The binder covered a mostly helical surface of GTA-gp10, a phage tail tube protein from Sphingopyxis, where hydrophobic side chains lie among polar and charged ones. All structures and outcomes here were computed rather than measured, and real binding may differ.

Target sequence: MTNATTPSVKIVDIGGTAHTLKFNFGMARLAEQELGVSLMSAFRENSAAMNTISAVWWAALQANHPMSREAADELIDAAGLEQVTTWLVEGLGQYFGGGKASPEGAPGNAPKTGQTHP

Starting minibinder, 81 residues: NELKELSEEAKAIAKEFEENQDPSSLRKLFKKAQKLLKKVKKYFKKKDDDDEDDEEKKRLRSLIQRLAMLMMRIIAFMANN

The two are predicted to dock like this:
Amino acid sequence: MTNATTPSVKIVDIGGTAHTLKFNFGMARLAEQELGVSLMSAFRENSAAMNTISAVWWAALQANHPMSREAADELIDAAGLEQVTTWLVEGLGQYFGGGKASPEGAPGNAPKTGQTHP
Amino acid sequence: NELKELSEEAKAIAKEFEENQDPSSLRKLFKKAQKLLKKVKKYFKKKDDDDEDDEEKKRLRSLIQRLAMLMMRIIAFMANN
């Protein structure tokens, strides 16, 4: 009945230094807490795309690289906004959509038997 | 040229998203967008060695960003429904 999610980890290189992004419930909750709205609402609203990217990026870093929003934004400058955005979409797509070709976060009201869980 | 073709594919995906709200179609659309994003990133990497880097690379960076944002919107829609 609930939407299934699949925690994921993505290791990225910024300026020669490896950073670990973690996409899980804790990251999603932290991002929503920081934004004050649900992630679904934040991504639907194009006018706040930069703040949404910044907050999700910061949240994805916290499990392995605790730092301020400002420090995380400096990493965005170093890696490039379009690169950070693609890394985030890859991680979020896996988290909400599942690791295989069967996205678990796409719920329609059609139940499916035999789904693979992480 | 290749950039124009990639841009038109991205526009087609965006249009299909706006017109179709069927979950099955959106899952296929997301995968189409993923494949396109991989093509654009691969092409961007190839163009890194060209003399016309500044303008075409700027446009490719913009295309990557727009496509990634579109994919995040599709994810959010699927997660909400």
């Amino acid at each position: 009945m609930t939407n299934a999610t699949t925690p994921s980890v993505k290791i990225v290189d910024i300026g020669g230094t490896a950073h670990t992004l973690k996409f899980n419930f804790g990251m999603a909750r932290l991002a929503e807490q920081e934004l004050g709205v649900s992630l679904m609402s934040a991504f639907r609203e194009n006018s706040a795309a930069m703040n949404t990217i910044s907050a999700v990026w910061w949240a994805a870093l916290q499990a392995n690289h605790p730092m301020s929003r400002e420090a995380a934004d400096e990493l965005i400058d170093a890696a490039g906004l379009e690169q950070v955005t693609t890394w985030l979409v890859e991680g979020l797509g896996q988290y909400f959509g599942g690791g295989k070709a069967s996205p678990e976060g796409a719920p329609g009201n059609a139940p499916k038997t035999g789904q693979t869980h992480p | 040229n290749e950039l124009k073709e990639l841009s038109e594919e991205a526009k087609a995906i965006a249009k299909e998203f706006e017109e179709n709200q069927d979950p099955s179609s959106l899952r296929k659309l997301f995968k189409k967008a993923q494949k396109l994003l991989k093509k654009v990133k691969k092409y961007f990497k190839k163009k890194d060695d060209d003399d016309e880097d500044d303008e075409e690379k700027k446009r490719l960076r913009s295309l990557i960003q727009r496509l990634a944002m579109l994919m995040m919107r599709i994810i959010a829609f699927m997660a909400n429904n």

The starting design, the first running best, could not be placed reliably on the target.

## Candidate 1

M69→R/I75→Q/N81→G was predicted to disfavor binding. Two hydrophobic side chains on binder helix 3 became polar, and the last residue became glycine. With no reliable placement, contacts could not explain the loss.

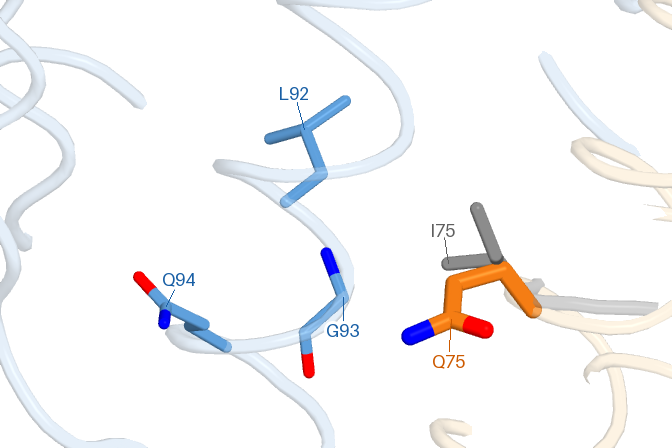
I75→Q near target L92, G93 and Q94, with the old binder overlaid on the new pose (old side chain gray, new orange, target residues blue). Dashes in these pictures mark polar contacts in a single prediction; a bond that most other predictions lack is treated as absent in the text.

## Candidate 2

Put simply, L37→N/M71→Y was expected to make the binder stick less tightly. A leucine on binder helix 2 became a small amide, and a flexible methionine on helix 3 became a rigid aromatic. The pose stayed uncertain, as did the cause.

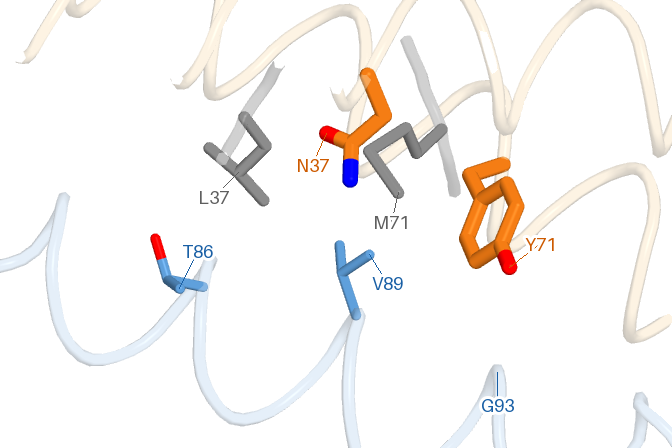
M71→Y and L37→N with target T86, V89 and G93.

## Candidate 3

For L37→Q/K41→M/R73→P, predicted binding moved in neither direction. A pose did emerge: binder Q37 rested against target T86, while M41 grazed target Q83 and T86, and P73 grazed target F43 and R44. Such light contact, with a proline liable to strain helix 3, may have offered too little. Nothing was kept.

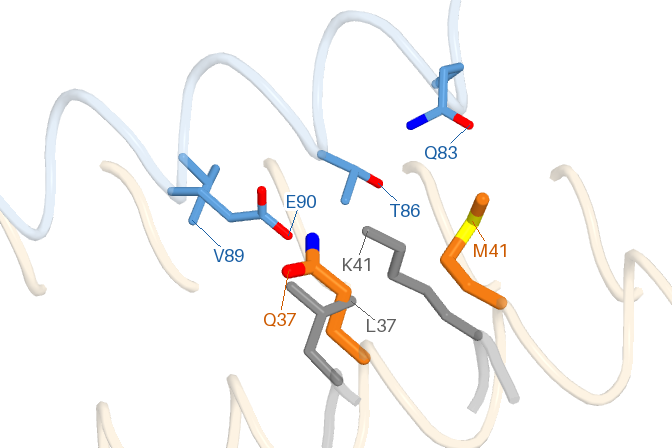
K41→M and L37→Q with target Q83, T86, V89 and E90.

## Candidate 4

A68→E/M78→H/A79→Q was flagged as possibly neutral for predicted affinity, and was dropped. All three changes made binder helix 3 more polar, without settling it on the target.

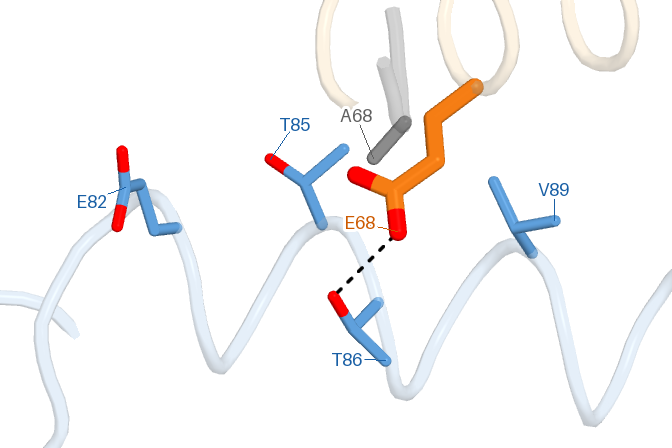
A68→E with target E82, T85, T86 and V89.

## Candidate 5

K31→R/R73→T had a neutral influence on modelled binding and was set aside. Binder helix 2 retained a positive charge and helix 3 lost one, but no dependable contacts appeared.

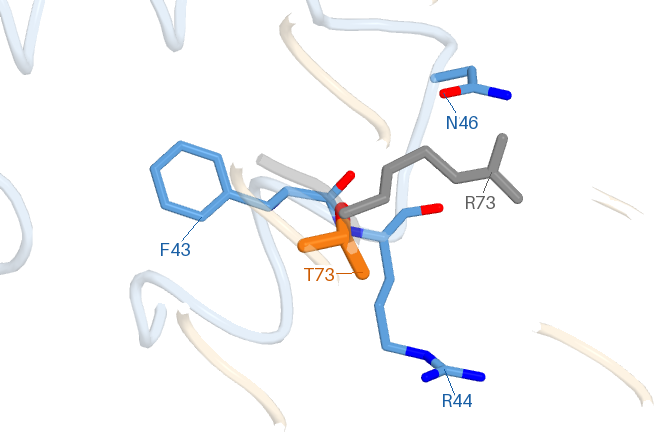
R73→T with target F43, R44 and N46.

## Candidate 6

In short, Q65→K/I75→S/N81→D loosened the binder's predicted hold. Helix 3 gained a positive charge and traded isoleucine for a small polar residue, while the terminus gained an acid. No trustworthy pose showed which mattered.

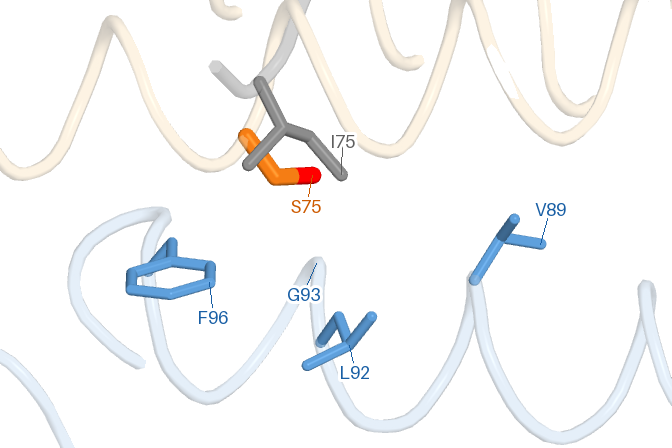
I75→S with target V89, L92, G93 and F96.

## Candidate 7

With R27→W/A79→F, computed binding stayed level. The binder found a pose, with W27 on helix 2 against target G97, and F79 on helix 3 against target A28 and F96. These aromatic contacts apparently did not suffice, and the running best stood.

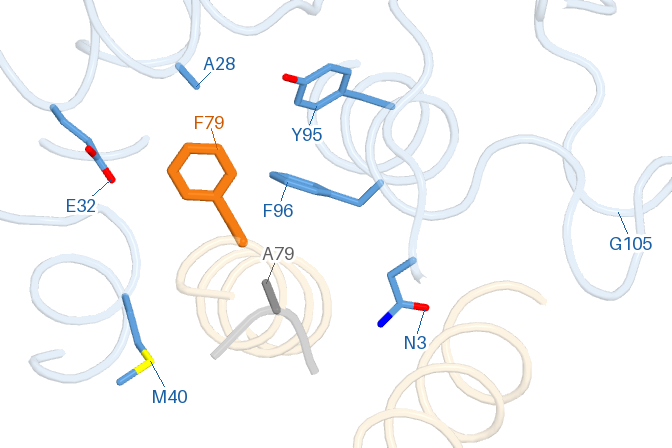
A79→F with target residues including A28, M40 and F96.

## Candidate 8

A68→F/I75→D raised a flag for a possible loss of predicted affinity. Binder helix 3 took on a bulky ring and an acid, which is costly to bury. Placement remained too uncertain to blame either.

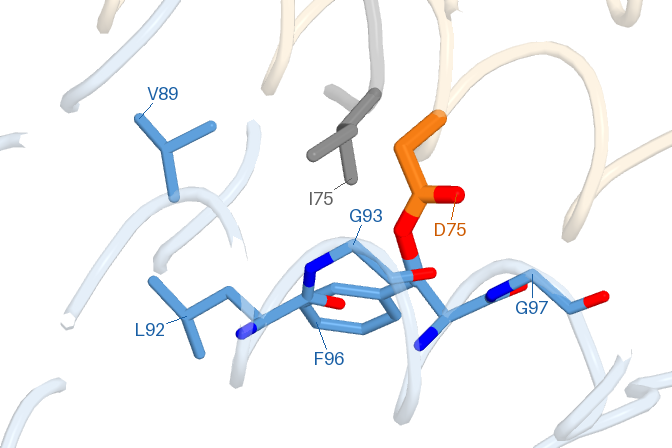
I75→D with target V89, L92, G93, F96 and G97.

## Candidate 9

K41→I/A76→D neither favored nor disfavored predicted binding, and was not retained. Removing a lysine from helix 2 and adding an aspartate to helix 3 made the binder more negative but left its position unresolved.

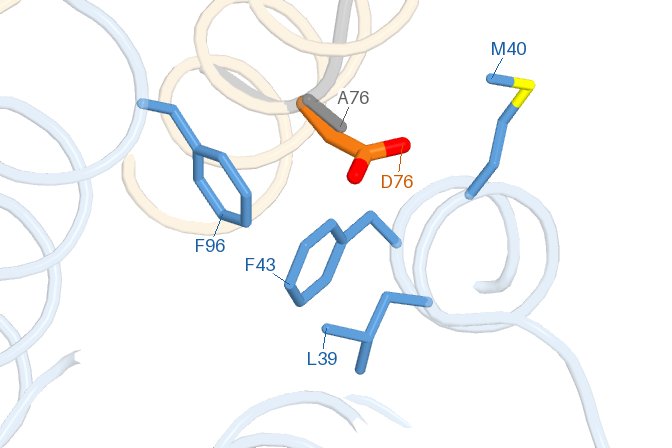
A76→D near target L39, M40, F43 and F96, with the old binder overlaid on the new pose.

## Candidate 10

Put simply, Q65→E/M72→I/I75→Y made the modelled binder stick less tightly. Helix 3 received an acid, a branched side chain and a large aromatic. There were no reliable contacts to interpret.

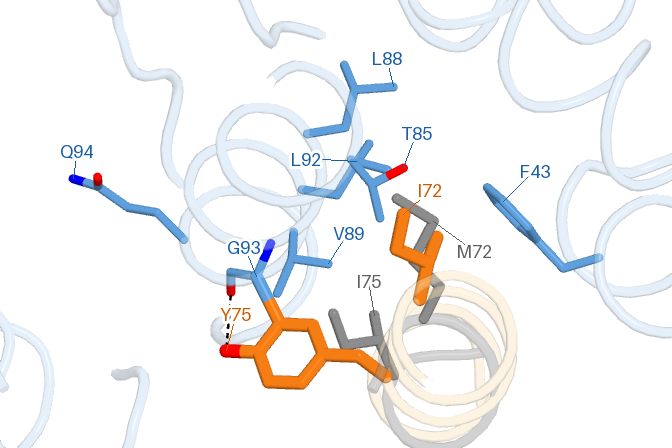
M72→I and I75→Y with target residues including F43, V89 and L92.

## Candidate 11

For R61→E/R73→K/I75→R, all on binder helix 3, the predicted direction of binding was downward. Again there was no firm pose. Every candidate replacing binder I75 had fared worse, suggesting that the isoleucine mattered, although it was never changed alone.

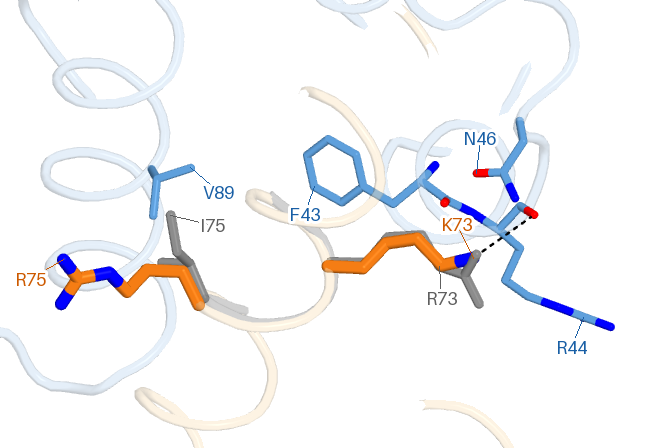
I75→R and R73→K near target F43, R44, N46 and V89, with the old binder overlaid on the new pose.

## Candidate 12

R73→K/A79→Q was flagged for a large predicted affinity gain and became the running best. The previously unplaced binder now docked, with K73 against target R44 and Q79 against target N3, M40 and F96. Lysine's flexible carbon chain can lie alongside an arginine despite their like charges, and glutamine reaches farther than alanine.

Neither change could take sole credit. Each had appeared without benefit, in candidates 11 and 4 respectively, so they may have needed each other or been masked by their earlier companions.

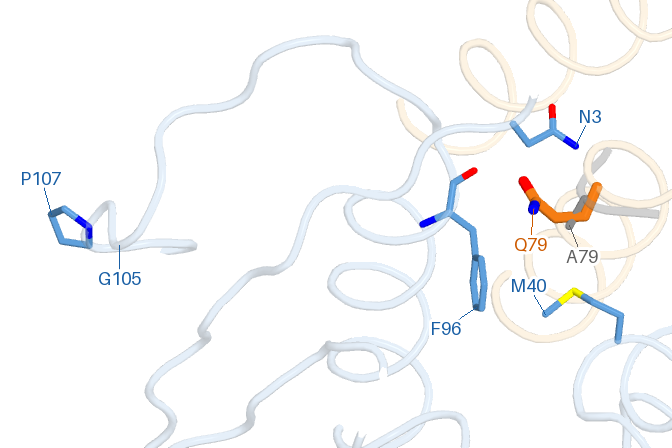
A79→Q with target residues including N3, M40 and F96.

## Candidate 13

K41→R/Q65→M/A76→G, within the binding region, favored predicted binding, and all three were carried forward. On binder helix 2, R41 preserved lysine's contact with target T86 and salt bridge to target E90, and added a hydrogen bond to target Q83. On helix 3, M65 gave up glutamine's hydrogen bond to target T85 but stayed against target L81, E82 and T85, where a nonpolar side chain may suit the leucine.

Binder A76 had touched target M40, F43 and R44, whereas G76 hydrogen-bonded to R44 through its own backbone. Losing the methyl group perhaps let the helix approach more closely, since binder M72 also reached target S47 and binder I75 reached target F43. The three contributions were not separated.

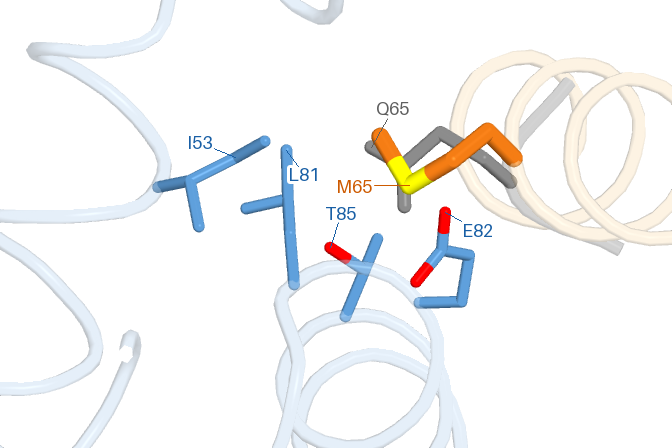
Q65→M with target I53, L81, E82 and T85.

## Candidate 14

In plain terms, R41→H/G76→L/M78→F was expected to make the binder stick far less tightly. The reliable pose vanished. Histidine, shorter and mostly uncharged, would poorly replace arginine's links to target Q83 and E90, and leucine could crowd the spot where glycine met target R44. Binder M78 had only brushed target F96 and G97. Any of the three could have contributed.

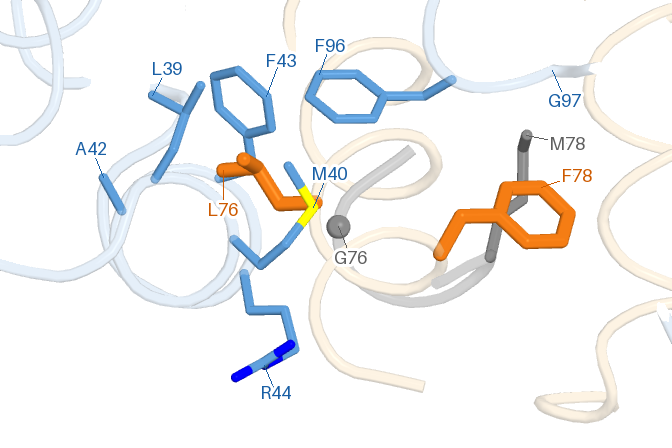
G76→L and M78→F near target M40, F43, R44, F96 and G97, with the variant overlaid on the earlier pose.

## Candidate 15

With F30→M/I75→Y, computed binding went sharply downward. Binder F30, on helix 2, had touched target G93, but M30 found no lasting partner. Binder I75 had nestled among target F43, L92, G93 and F96. Tyrosine hydrogen-bonded to the backbone of target V89 and G93 but lost both phenylalanines.

The pose shifted, and binder R41 lost its hydrogen bond to target Q83. The hydrophobic patch probably fitted isoleucine better than a longer, polar-tipped ring, though the change at position 30 may have shared the blame.

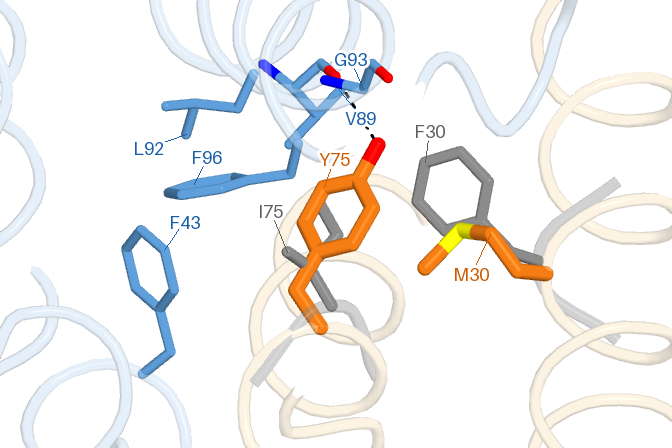
I75→Y and F30→M with target F43, V89, L92, G93 and F96.

## Candidate 16

R61→K/M78→I/Q79→Y drew a flag for a possible loss of modelled affinity. Binder K61 added a salt bridge to target E82, which arginine had simply touched. Binder Y79 maintained glutamine's contacts with target M40 and F96, including a hydrogen bond to the F96 backbone, while I78 lost methionine's faint contacts.

Elsewhere, despite some new packing, binder G76 lost its hydrogen bond to target R44, and binder L37 and A68 left target T86 and V89 respectively. Poorer seating may have outweighed the new salt bridge.

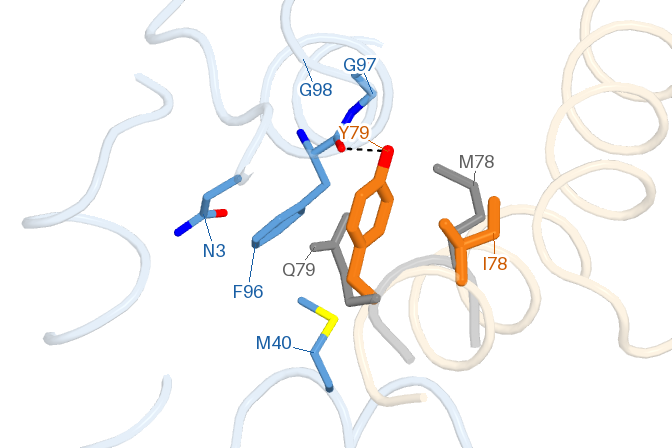
Q79→Y and M78→I with target N3, M40, F96, G97 and G98.

## Candidate 17

P23→I/I64→Y, within the binding region, strongly disfavored predicted binding. Binder P23, on helix 2, had touched target M1, whereas I23 made no consistent contact. On helix 3, Y64 stayed against target E82 and added a hydrogen bond to target T86. However, binder A68, M69 and M72 lost target V89, A48 and S47 respectively. The larger ring or the missing proline may have disturbed how the helices sat.

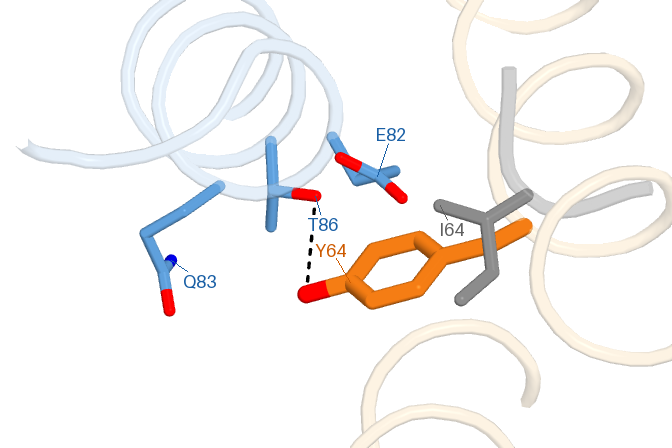
I64→Y with target E82, Q83 and T86.

## Candidate 18

Put simply, M65→L/F77→Y was predicted to make the binder stick more tightly, and both were kept. These helix 3 positions retained their partners: L65 met target L81, E82 and T85, and Y77 met target R44. Binder F30 gained contact with target V89 as binder A68 and M72 lost it. Leucine has less flexibility to surrender than methionine, and tyrosine may suit a polar edge, but the contacts did not clearly explain the gain.

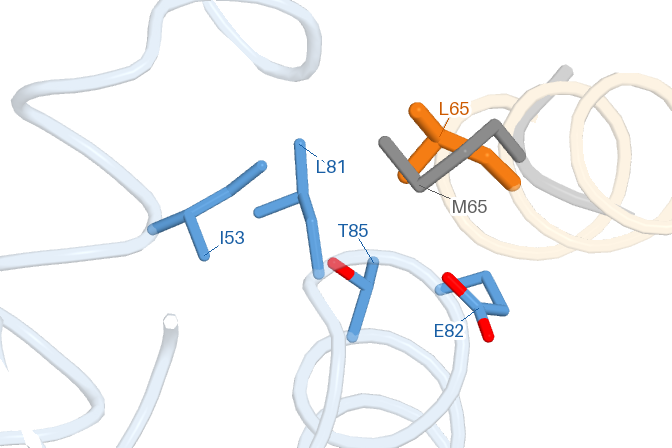
M65→L with target I53, L81, E82 and T85.

## The resulting design

Candidate 18 was the overall best, with a confidently modelled interface and far better predicted binding than the start. It carried K41→R/Q65→L/R73→K/A76→G/F77→Y/A79→Q.

Final sequence: NELKELSEEAKAIAKEFEENQDPSSLRKLFKKAQKLLKKVRKYFKKKDDDDEDDEEKKRLRSLILRLAMLMMKIIGYMQNN

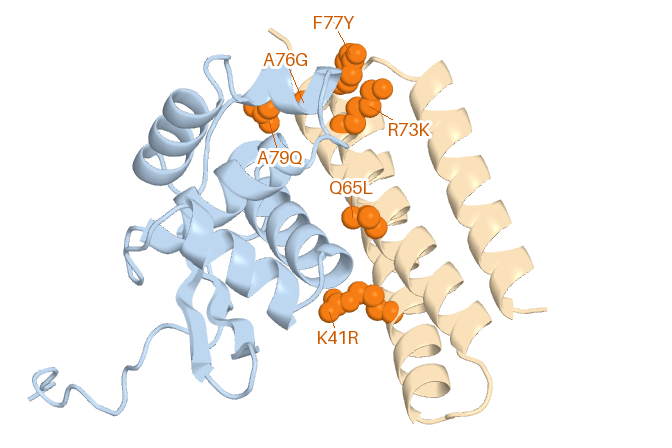
The final complex, with the target pale blue, the binder pale orange and side chains that differ from the start as orange spheres.

## What this target wants

The predictions favored a hydrophobic face on binder helix 3, centered on I75 against target F43, L92, G93 and F96. Binder L65, M71 and M72 extended it over target L81, V89 and F43 respectively. Near target R44, they favored glycine at binder position 76, flanked by K73 and Y77, with binder Q79 reaching on to the backbone of target F96. Binder R41 and R61 supplied positive partners for target E90 and E82, while binder F30 and L37 added nonpolar support from helix 2.

Because changes came in groups, these preferences remain inferences. The predictions argued most consistently against polar, charged or aromatic replacements for binder I75, and more tentatively against bulk at binder positions 64 and 76 or losing the long basic side chain at 41. New hydrogen bonds and salt bridges did not appear worth disrupting the surrounding fit.